# Side-chain replacements in a nanobody against a Paenibacillus N-acetyltransferase

The target was an N-acetyltransferase from Paenibacillus.

Target sequence: MELHTADYRCAEVVARFFAKHIQASHDGISNLEFLCPDGAKAACRRQQVIIAAEEHKLVGALRFYRRKTSNSASLYQFALNERFRGNGVIVQMLRKIDVEYIEANCSTMSTFNAYYEKTGWQCVQESRGMYIWQYRIG

Starting nanobody (both chains numbered sequentially): EVQLQASGGGLVQPGGSLRLSCAASGITKNIIAMSWYRQAPGKQREVVATISDSGRTNYQDSVEGRFTISRDMAKNTVYLQMNSLKPEDTAVYFCNALRFDEDPEEYWGQGTQVTVSS

Co-folded model of the target and the binder:
């Protein structure tokens, strides 16, 4: 399995991968903006998608936004092929972003808060029904 | 794989009570959180209550004080005790589980109908 920063050549395949494998953003907690494939394509052209590939096949993708005023990024969405879940691929993709820290917004009602808590993210803010989780790379 | 089976719905008068159950089967080790959602006719599905494996609970404002989420770890079952029911609580209720084994995986159950009608 190889990890890379996607570029414009990956845009279409990444958009299809998110459309097929995105899990967490459909369910009344989801932000519909992240379901739109144009956002994922633009992120590839801006080098803001990490991909995981196995034998020339895309098996994971993680979309982020690199902030302009700090050495940090916002986590927007991730997806894994079902066969590759349980191998720590999400954490490996996060470490490829090469920033000091990453932040994720999560509804206080989401089961995914338990994931962030168990995987070493720190809750740094609660506001308007959202937690902001922070993951330090280094 | 995890399968979730929700039950306990029914017809009840305003002010009444119901207890929903959601039993998890299959590979239930490492379920780290469970929740209840509901979807009323013509409305979007919304989360009602969530419980983590540490016992932390969160509730939607409209049900806090009336609904209680709880979990029986030995039976891999989550419950929703619904008291002081209102017509606005009428919906199909769904359970959800998050399993974590180095990566997260989310599972959904079939819904159970709750109808609050005078």
């Amino acid at each position: 399995m190889e990890l890379h920063t996607a570029d414009y050549r990956c845009a279409e395949v990444v958009a299809r991968f998110f459309a097929k494998h995105i899990q967490a953003s459909h369910d009344g907690i989801s932000n519909l903006e992240f379901l739109c494939p144009d956002g994922a394509k633009a992120a590839c052209r801006r080098q803001q998608v990490i991909i995981a590939a196995e034998e020339h096949k895309l098996v994971g993708a993680l979309r982020f936004y690199r902030r302009k005023t700090s050495n940090s990024a916002s986590l927007y969405q991730f997806a894994l092929n079902e066969r590759f879940r349980g191998n720590g691929v999400i954490v490996q993709m996060l470490r490829k972003i090469d920033v000091e820290y990453i932040e994720a917004n999560c509804s206080t009602m989401s089961t995914f808060n338990a994931y962030y808590e168990k995987t070493g993210w720190q809750c740094v803010q609660e506001s308007r029904g959202m937690y902001i989780w922070q993951y330090r790379i280094g | 794989e995890v399968q979730l089976q929700a039950s306990g719905g029914g017809l009840v008068q305003p002010g009444g009570s119901l207890r929903l159950s959601c039993a998890a089967s299959g590979i239930t080790k490492n379920i780290i959180a469970m929740s209840w959602y509901r979807q009323a006719p013509g409305k979007q599905r919304e989360v009602v209550a969530t419980i983590s494996d540490s016992g932390r609970t969160n509730y939607q404002d409209s049900v806090e004080g009336r609904f209680t989420i709880s979990r029986d770890m030995a039976k891999n079952t989550v419950y929703l005790q619904m008291n002081s029911l209102k017509p606005e609580d009428t919906a199909v209720y769904f359970c959800n589980a998050l399993r974590f084994d180095e990566d997260p995986e989310e599972y959904w159950g079939q819904g159970t109908q709750v109808t609050v009608s005078s």

All structures and outcomes came from computational prediction, and none was measured.

## Step 1: Thr50→Lys, Asp101→Gly, Glu102→Arg

The starting nanobody was the first template, the design to beat. Its Thr50 touched target Thr111 and hydrogen-bonded to the Met109 backbone, while Asp101 grazed target Gly86 and Glu102 rested against it. The replacements were computed to be strongly unfavorable. No reliable binding arrangement emerged, leaving the cause unclear.

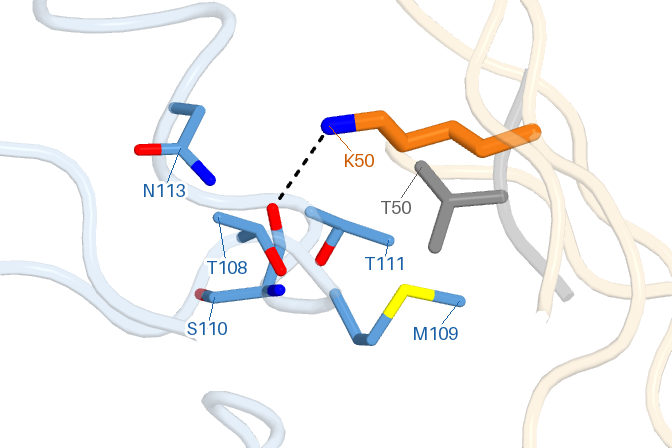
Thr50→Lys near target Met109 and Thr111, with the old side chain gray, the new orange and target residues blue. Each close-up shows one of several predicted models, with close polar atoms joined by dashes; the description keeps to bonds found in a majority of the models.

## Step 2: Ser35→Thr, Tyr59→Asn, Phe100→Leu

Ser35 and Tyr59 only brushed target Thr111 and Met109, respectively, and Phe100 lay against target Tyr115 and Thr119. This combination was computed to be favorable and became the template. Thr35 hydrogen-bonded to Thr111, and Leu100 additionally reached target Lys118. Either gain may have offset the contacts lost by nanobody Ala33 and Thr50.

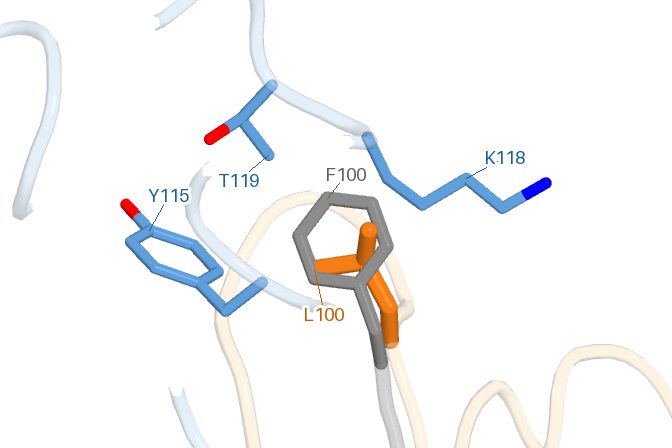
Phe100→Leu beside target Tyr115, Lys118 and Thr119.

## Step 3: Thr50→Trp, Asp103→Gln

Thr50 now scarcely met the target, whereas Asp103 hydrogen-bonded to the target backbone from Gly86 to Ile90. Computed to be favorable, the pair was carried forward. Trp50 covered target Met109, Thr111 and Asn113 and bonded to the Thr108 backbone, while Gln103 switched to the backbone of target His21 and Leu80. The broad indole plausibly filled space that threonine could not, although neither replacement was tested alone.

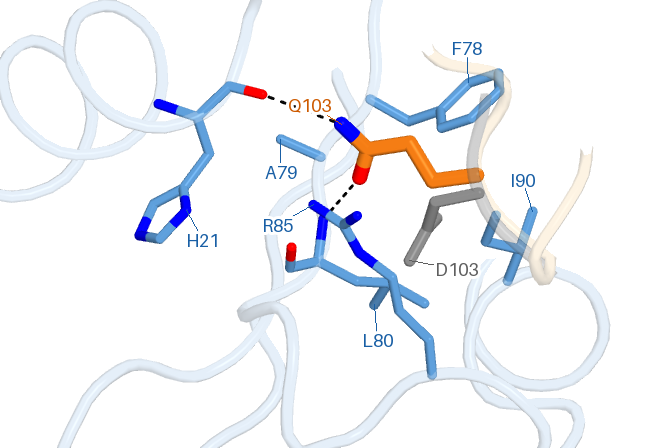
Asp103→Gln near target His21, Leu80 and Arg85, with the old binder superimposed on the new pose.

## Step 4: Thr35→Ala, Asn59→Val, Glu106→Leu

Thr35 rested on target Thr111, Asn59 grazed Met109, and the backbone of Glu106 bonded to target Gln23. The result was computed to be favorable, giving a new template. Leu106 kept that bond and added contact with target Phe112, while nanobody Trp108 met target Asp27. Ala35 and Val59 made little contact, suggesting that nonpolar packing on Phe112 contributed.

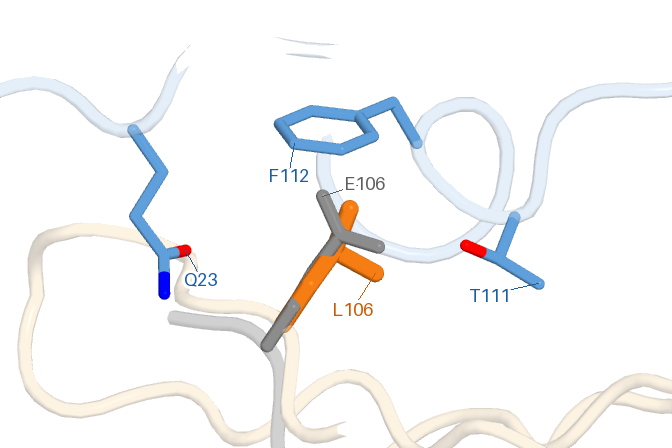
Glu106→Leu beside target Gln23 and Phe112.

## Step 5: Ala35→Val, Leu98→Gln, Glu102→Ile

Ala35 brushed target Thr111, and Leu98 contacted both Thr111 and Phe112. Glu102 by now occupied Asp103's former site, bonding to the target's Gly86–Ile90 backbone. The set was computed to be strongly unfavorable. Val35 and Gln98 engaged Thr111, but Gln98 lost Phe112 and Ile102 touched only target Arg85. A carboxylate can accept hydrogen bonds from several backbone amides, so its removal was probably costly.

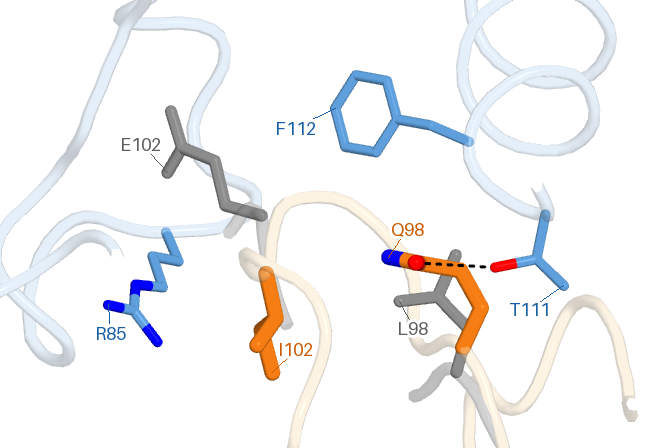
Glu102→Ile and Leu98→Gln near target Arg85, Thr111 and Phe112, with the old binder superimposed on the new pose.

## Step 6: Leu100→Lys, Pro104→Val

Leu100 lay on target Tyr115 and Lys118, and Pro104 nestled among target Phe78, Phe112 and Tyr115. These replacements were computed to be unfavorable. Lys100 added target Thr119 but brought a positive charge beside Lys118. Val104 lost Phe78, and nanobody Leu98 and Leu106 lost Phe112, suggesting a loosened nonpolar cluster.

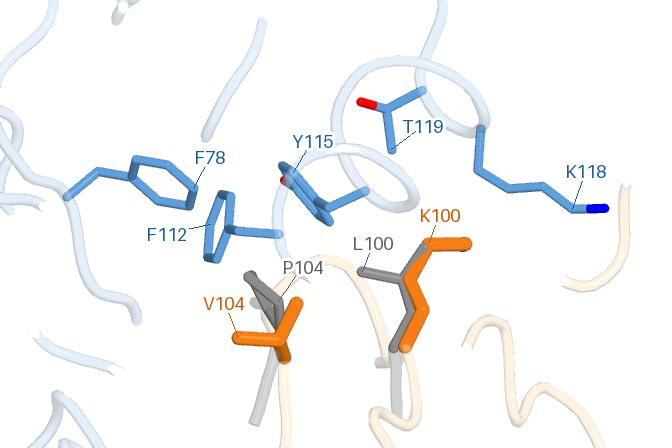
Pro104→Val and Leu100→Lys near target Phe78, Phe112, Tyr115 and Lys118.

## Step 7: Asp101→Asn, Glu102→Leu, Glu105→Asp

Asp101 touched target Arg85, Glu105 formed a salt bridge with it, and Glu102 held the adjoining backbone. The computed effect was strongly unfavorable. Asp105 preserved the bridge, but Asn101 and Leu102 reached only target Gly86. The lost hydrogen bonds at position 102 were again a likely cause.

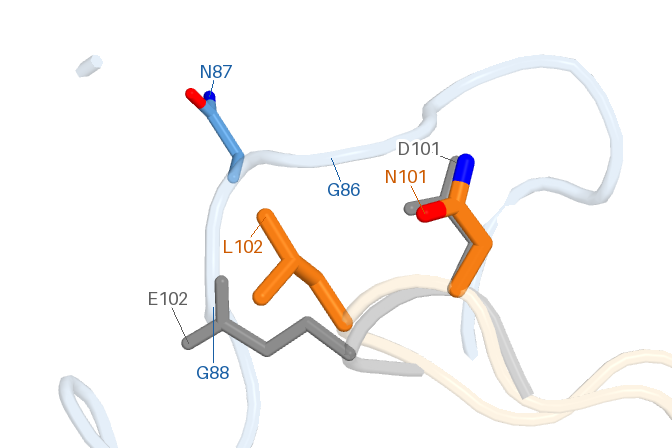
Glu102→Leu and Asp101→Asn near target Gly86, Asn87 and Gly88, with the old binder superimposed on the new pose.

## Step 8: Leu98→Phe, Pro104→Ile, Glu105→Gln

Leu98 and Pro104 shared target Phe112, and Glu105 paired with target Arg85. Together the replacements were computed to be strongly unfavorable. Phe98 retained leucine's partners, but Ile104 lost target Phe78 and the neutral Gln105 had no stable partner. Both packing and charge pairing may have suffered.

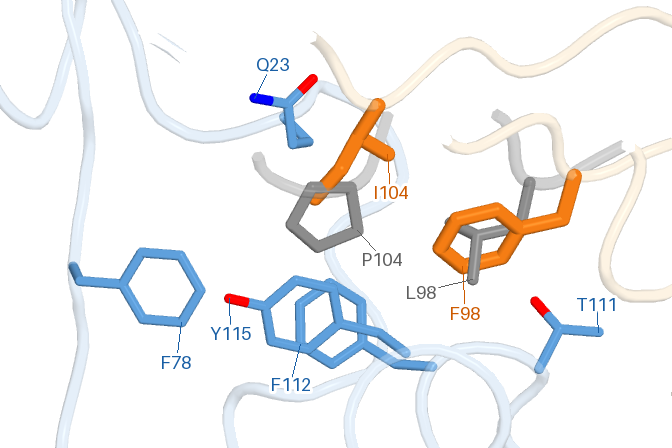
Pro104→Ile and Leu98→Phe near target Phe78, Phe112 and Tyr115.

## Step 9: Leu98→Glu, Leu106→Glu

Both leucines lay against target Phe112. Replacing them was computed to be unfavorable. Glu98 hydrogen-bonded to target Thr111 and Glu106 kept its backbone bond to Gln23, yet neither contacted Phe112. Carboxylates were presumably poor partners for this aromatic surface.

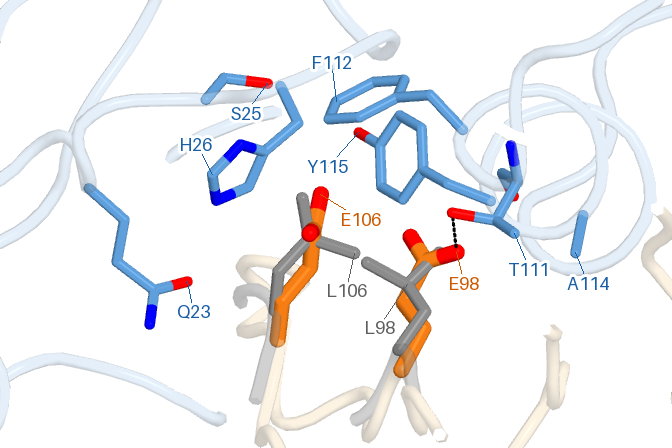
Leu106→Glu and Leu98→Glu near target Gln23, Thr111 and Phe112.

## Step 10: Trp50→His, Arg56→Met, Pro104→Val

Trp50 spanned target Thr108 to Thr111 and Asn113, Arg56 hydrogen-bonded to target Tyr131, and Pro104 sat among the three aromatic rings. This variant was computed to be strongly unfavorable. The smaller His50 missed Asn113, Met56 made no lasting contact, and Val104 again lost target Phe78. Any of these losses could have contributed.

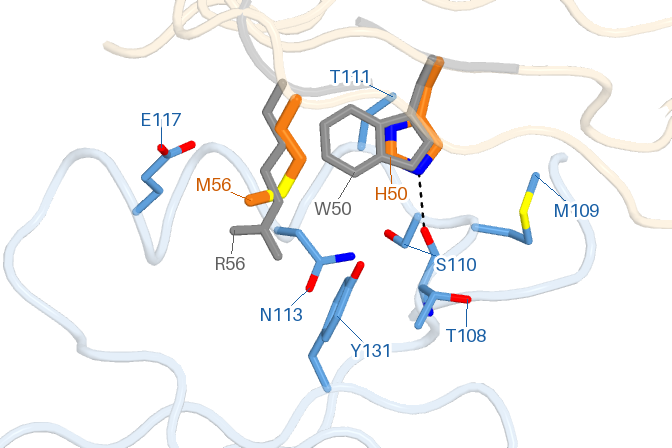
Trp50→His and Arg56→Met near target Thr108, Asn113 and Tyr131.

## Step 11: Ile32→Pro, Glu102→Phe

Ile32 contacted Ala114, Tyr115 and Lys118 on a target helix, while Glu102 gripped the Gly86–Ile90 backbone. The pair was computed to be strongly unfavorable. Pro32 lost Tyr115, and Phe102 lay on target Phe84 and Arg85 without hydrogen bonds. Aromatic bulk apparently could not substitute for the carboxylate.

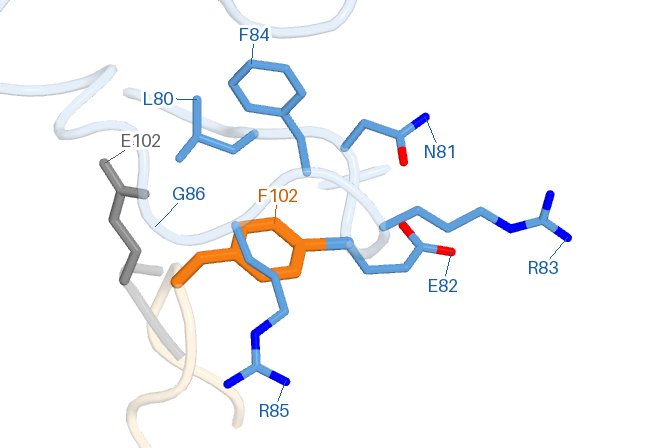
Glu102→Phe beside target Phe84, Arg85 and Gly86.

## Step 12: Ile32→Arg, Ser54→Gln, Asn96→Ser

Ile32 rested on the same helix, Ser54 hydrogen-bonded to target Glu117, and Asn96 grazed target Thr111. The outcome was computed to be unfavorable. Arg32 touched only target Lys118, which probably repelled it and no longer paired with nanobody Asp53. Gln54 met Glu117 without the bond, and Ser96 had no steady partner.

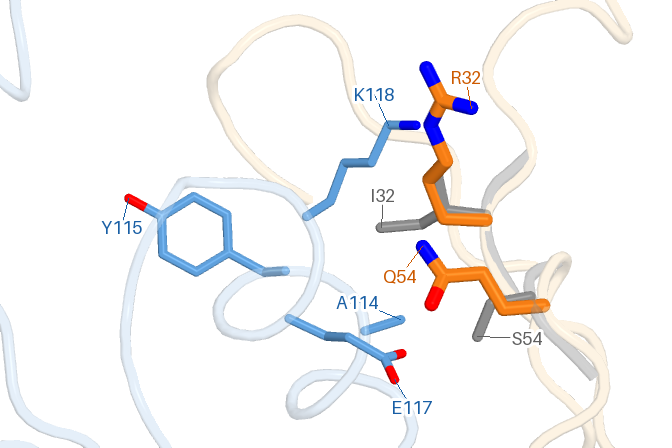
Ile32→Arg and Ser54→Gln near target Glu117 and Lys118.

## Step 13: Ile32→Thr, Leu98→Thr, Pro104→Ile

All three original residues packed against the target's Thr111–Lys118 helix, with Pro104 also reaching Phe78. Their replacement was computed to be strongly unfavorable. Thr32 lost target Ala114 and Tyr115, Thr98 lost Phe112, and Ile104 lost Phe78. A new bond from Thr98 to Thr111 seemingly could not repay so much nonpolar contact.

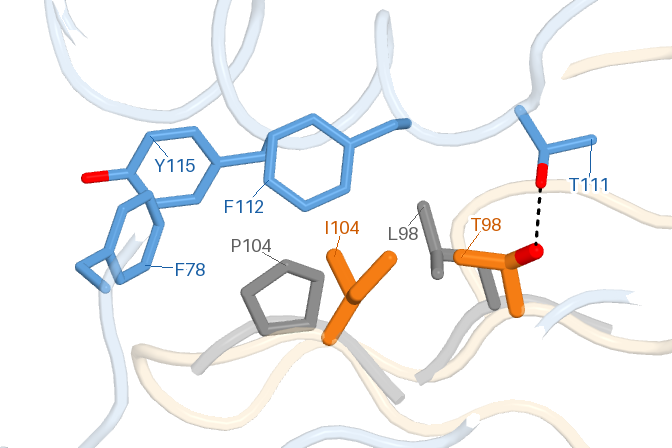
Pro104→Ile and Leu98→Thr near target Phe78, Thr111 and Phe112.

## Step 14: Ile32→Gln, Ala35→Pro, Arg56→Leu

Ile32 lay on the target helix, Ala35 brushed Thr111, and Arg56 bonded to target Tyr131. Computed to be strongly unfavorable, this variant yielded no dependable pose. Proline may have disturbed the nanobody's own fold, but no contacts were available to explain the result.

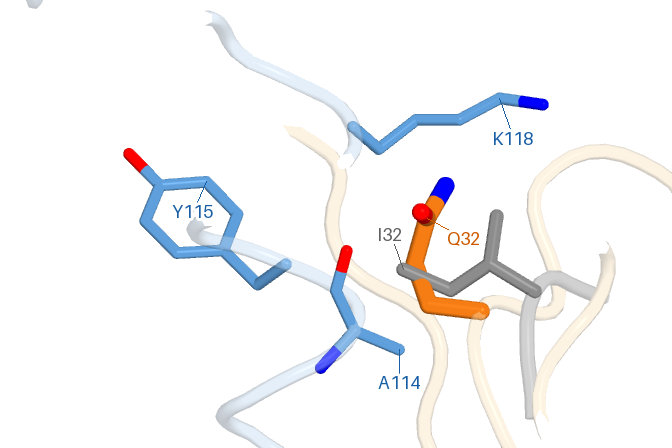
Ile32→Gln near target Ala114, Tyr115 and Lys118, with the variant superimposed on the earlier design's pose.

## Step 15: Asp53→Met, Asn96→Asp, Asp101→Val

Asp53 formed a salt bridge with target Lys118, Asn96 grazed Thr111, and Asp101 touched target Arg85. The set was computed to be roughly neutral, and the template was retained. Met53 lost the bridge, Asp96 bonded to target His26, and Val101 still touched Arg85. The bridge was either dispensable or offset by the gains.

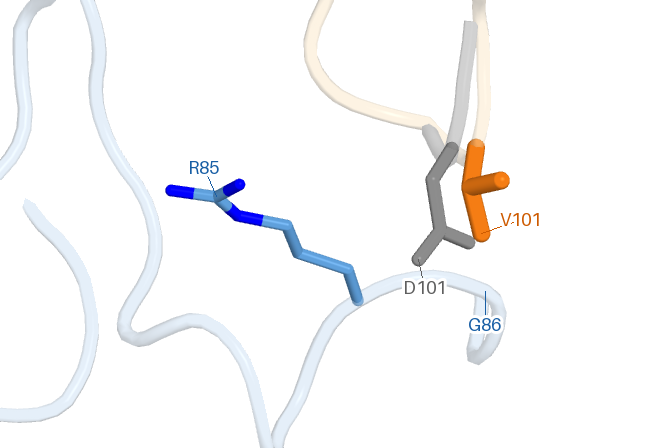
Asp101→Val beside target Arg85 and Gly86.

## Step 16: Leu98→Phe, Leu100→Asn

Leu98 contacted target Thr111 and Phe112, and Leu100 contacted Tyr115 and Lys118. This pairing was computed to be strongly unfavorable. Phe98 additionally reached Tyr115, but Asn100 lost Lys118 and nanobody Leu106 lost Phe112. The larger ring may have crowded the cluster, while asparagine offered less nonpolar surface.

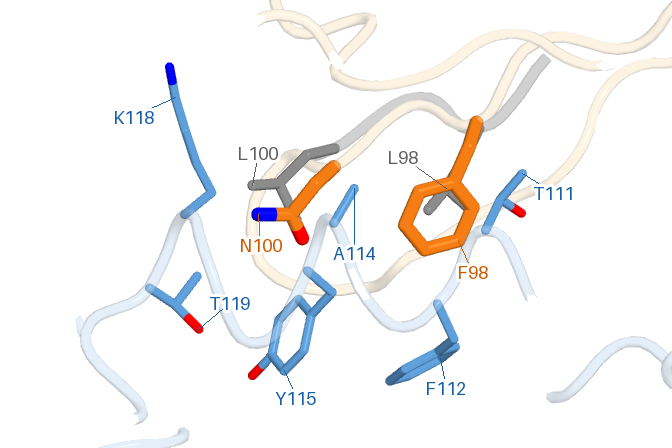
Leu98→Phe and Leu100→Asn near target Phe112, Tyr115 and Lys118.

## Step 17: Ile32→Pro, Gln103→Glu

Ile32 sat on the target helix, and Gln103 bonded to the backbone of target His21 and Leu80. The two replacements were computed to be strongly unfavorable. Pro32 again lost Tyr115. Glu103 moved to the target's Gly86–Ile90 site and nanobody Glu102 lost contact with Leu80 and Arg85, suggesting that two carboxylates competed for one site.

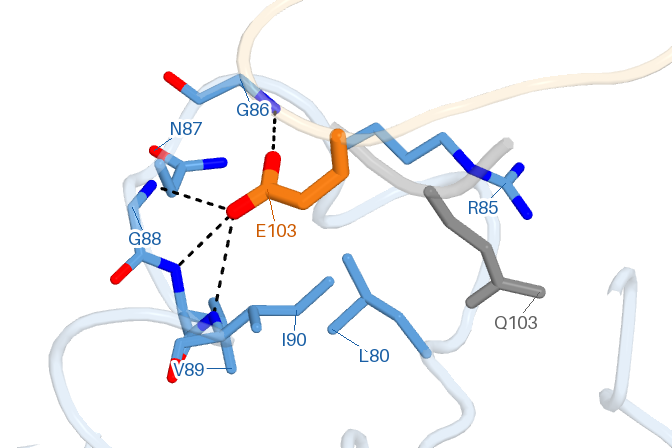
Gln103→Glu beside target Leu80 and Arg85 to Ile90.

## Step 18: Ile32→Phe, Met34→His, Asp53→Trp

Ile32 and Asp53 both engaged target Lys118, and Met34 skimmed Thr111. The combination was computed to be strongly unfavorable. Phe32 kept target Ala114 and Tyr115 but lost Lys118, Trp53 touched Lys118 without a salt bridge, and His34 had no stable partner. Since losing that bridge was tolerated in step 15, added bulk or altered core packing at position 34 seemed likelier causes.

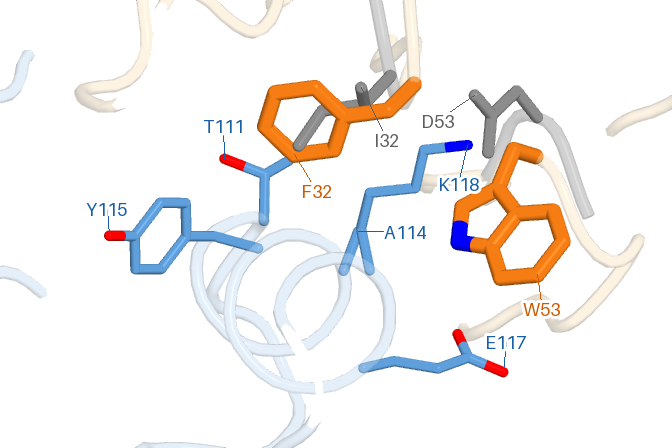
Ile32→Phe and Asp53→Trp near target Ala114, Tyr115 and Lys118.

## The resulting design and the target's preferences

The best design was the template from step 4, computed to be far more favorable than the start, with a confidently predicted interface. It carried Ser35→Ala, Thr50→Trp, Tyr59→Val, Phe100→Leu, Asp103→Gln and Glu106→Leu.

Final sequence: EVQLQASGGGLVQPGGSLRLSCAASGITKNIIAMAWYRQAPGKQREVVAWISDSGRTNVQDSVEGRFTISRDMAKNTVYLQMNSLKPEDTAVYFCNALRLDEQPELYWGQGTQVTVSS

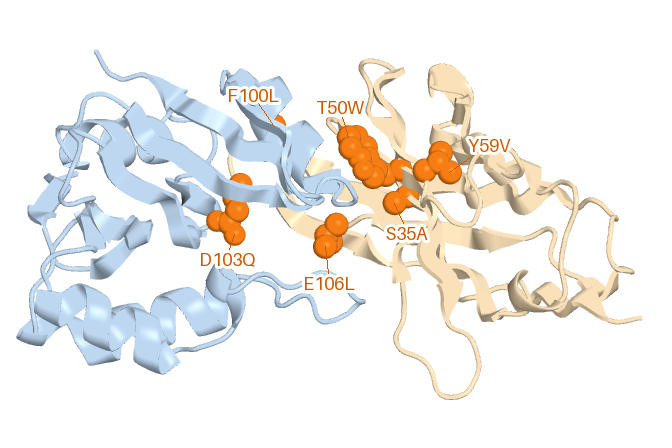
The final complex, with the target pale blue, the nanobody pale orange and side chains that differ from the start as orange spheres.

Because replacements were always combined, preferences at single positions remained inferences. The predictions favored one carboxylate, nanobody Glu102, against the target's Gly86–Ile90 backbone, with neutral Gln103 beside it and an acidic residue at 105 facing target Arg85. They favored compact nonpolar side chains along the target's Thr111–Lys118 helix: Ile32, Leu98, Leu100 and Leu106, with Pro104 also reaching target Phe78. Nanobody Trp50 suited the surface around target Met109, supported by Ser54 and Arg56 bonding to target Glu117 and Tyr131.

The predictions argued against nonpolar residues at nanobody position 102, a second carboxylate at 103, positive charge beside target Lys118, polar or bulkier residues at 32 and 98, and any tested replacement of Pro104.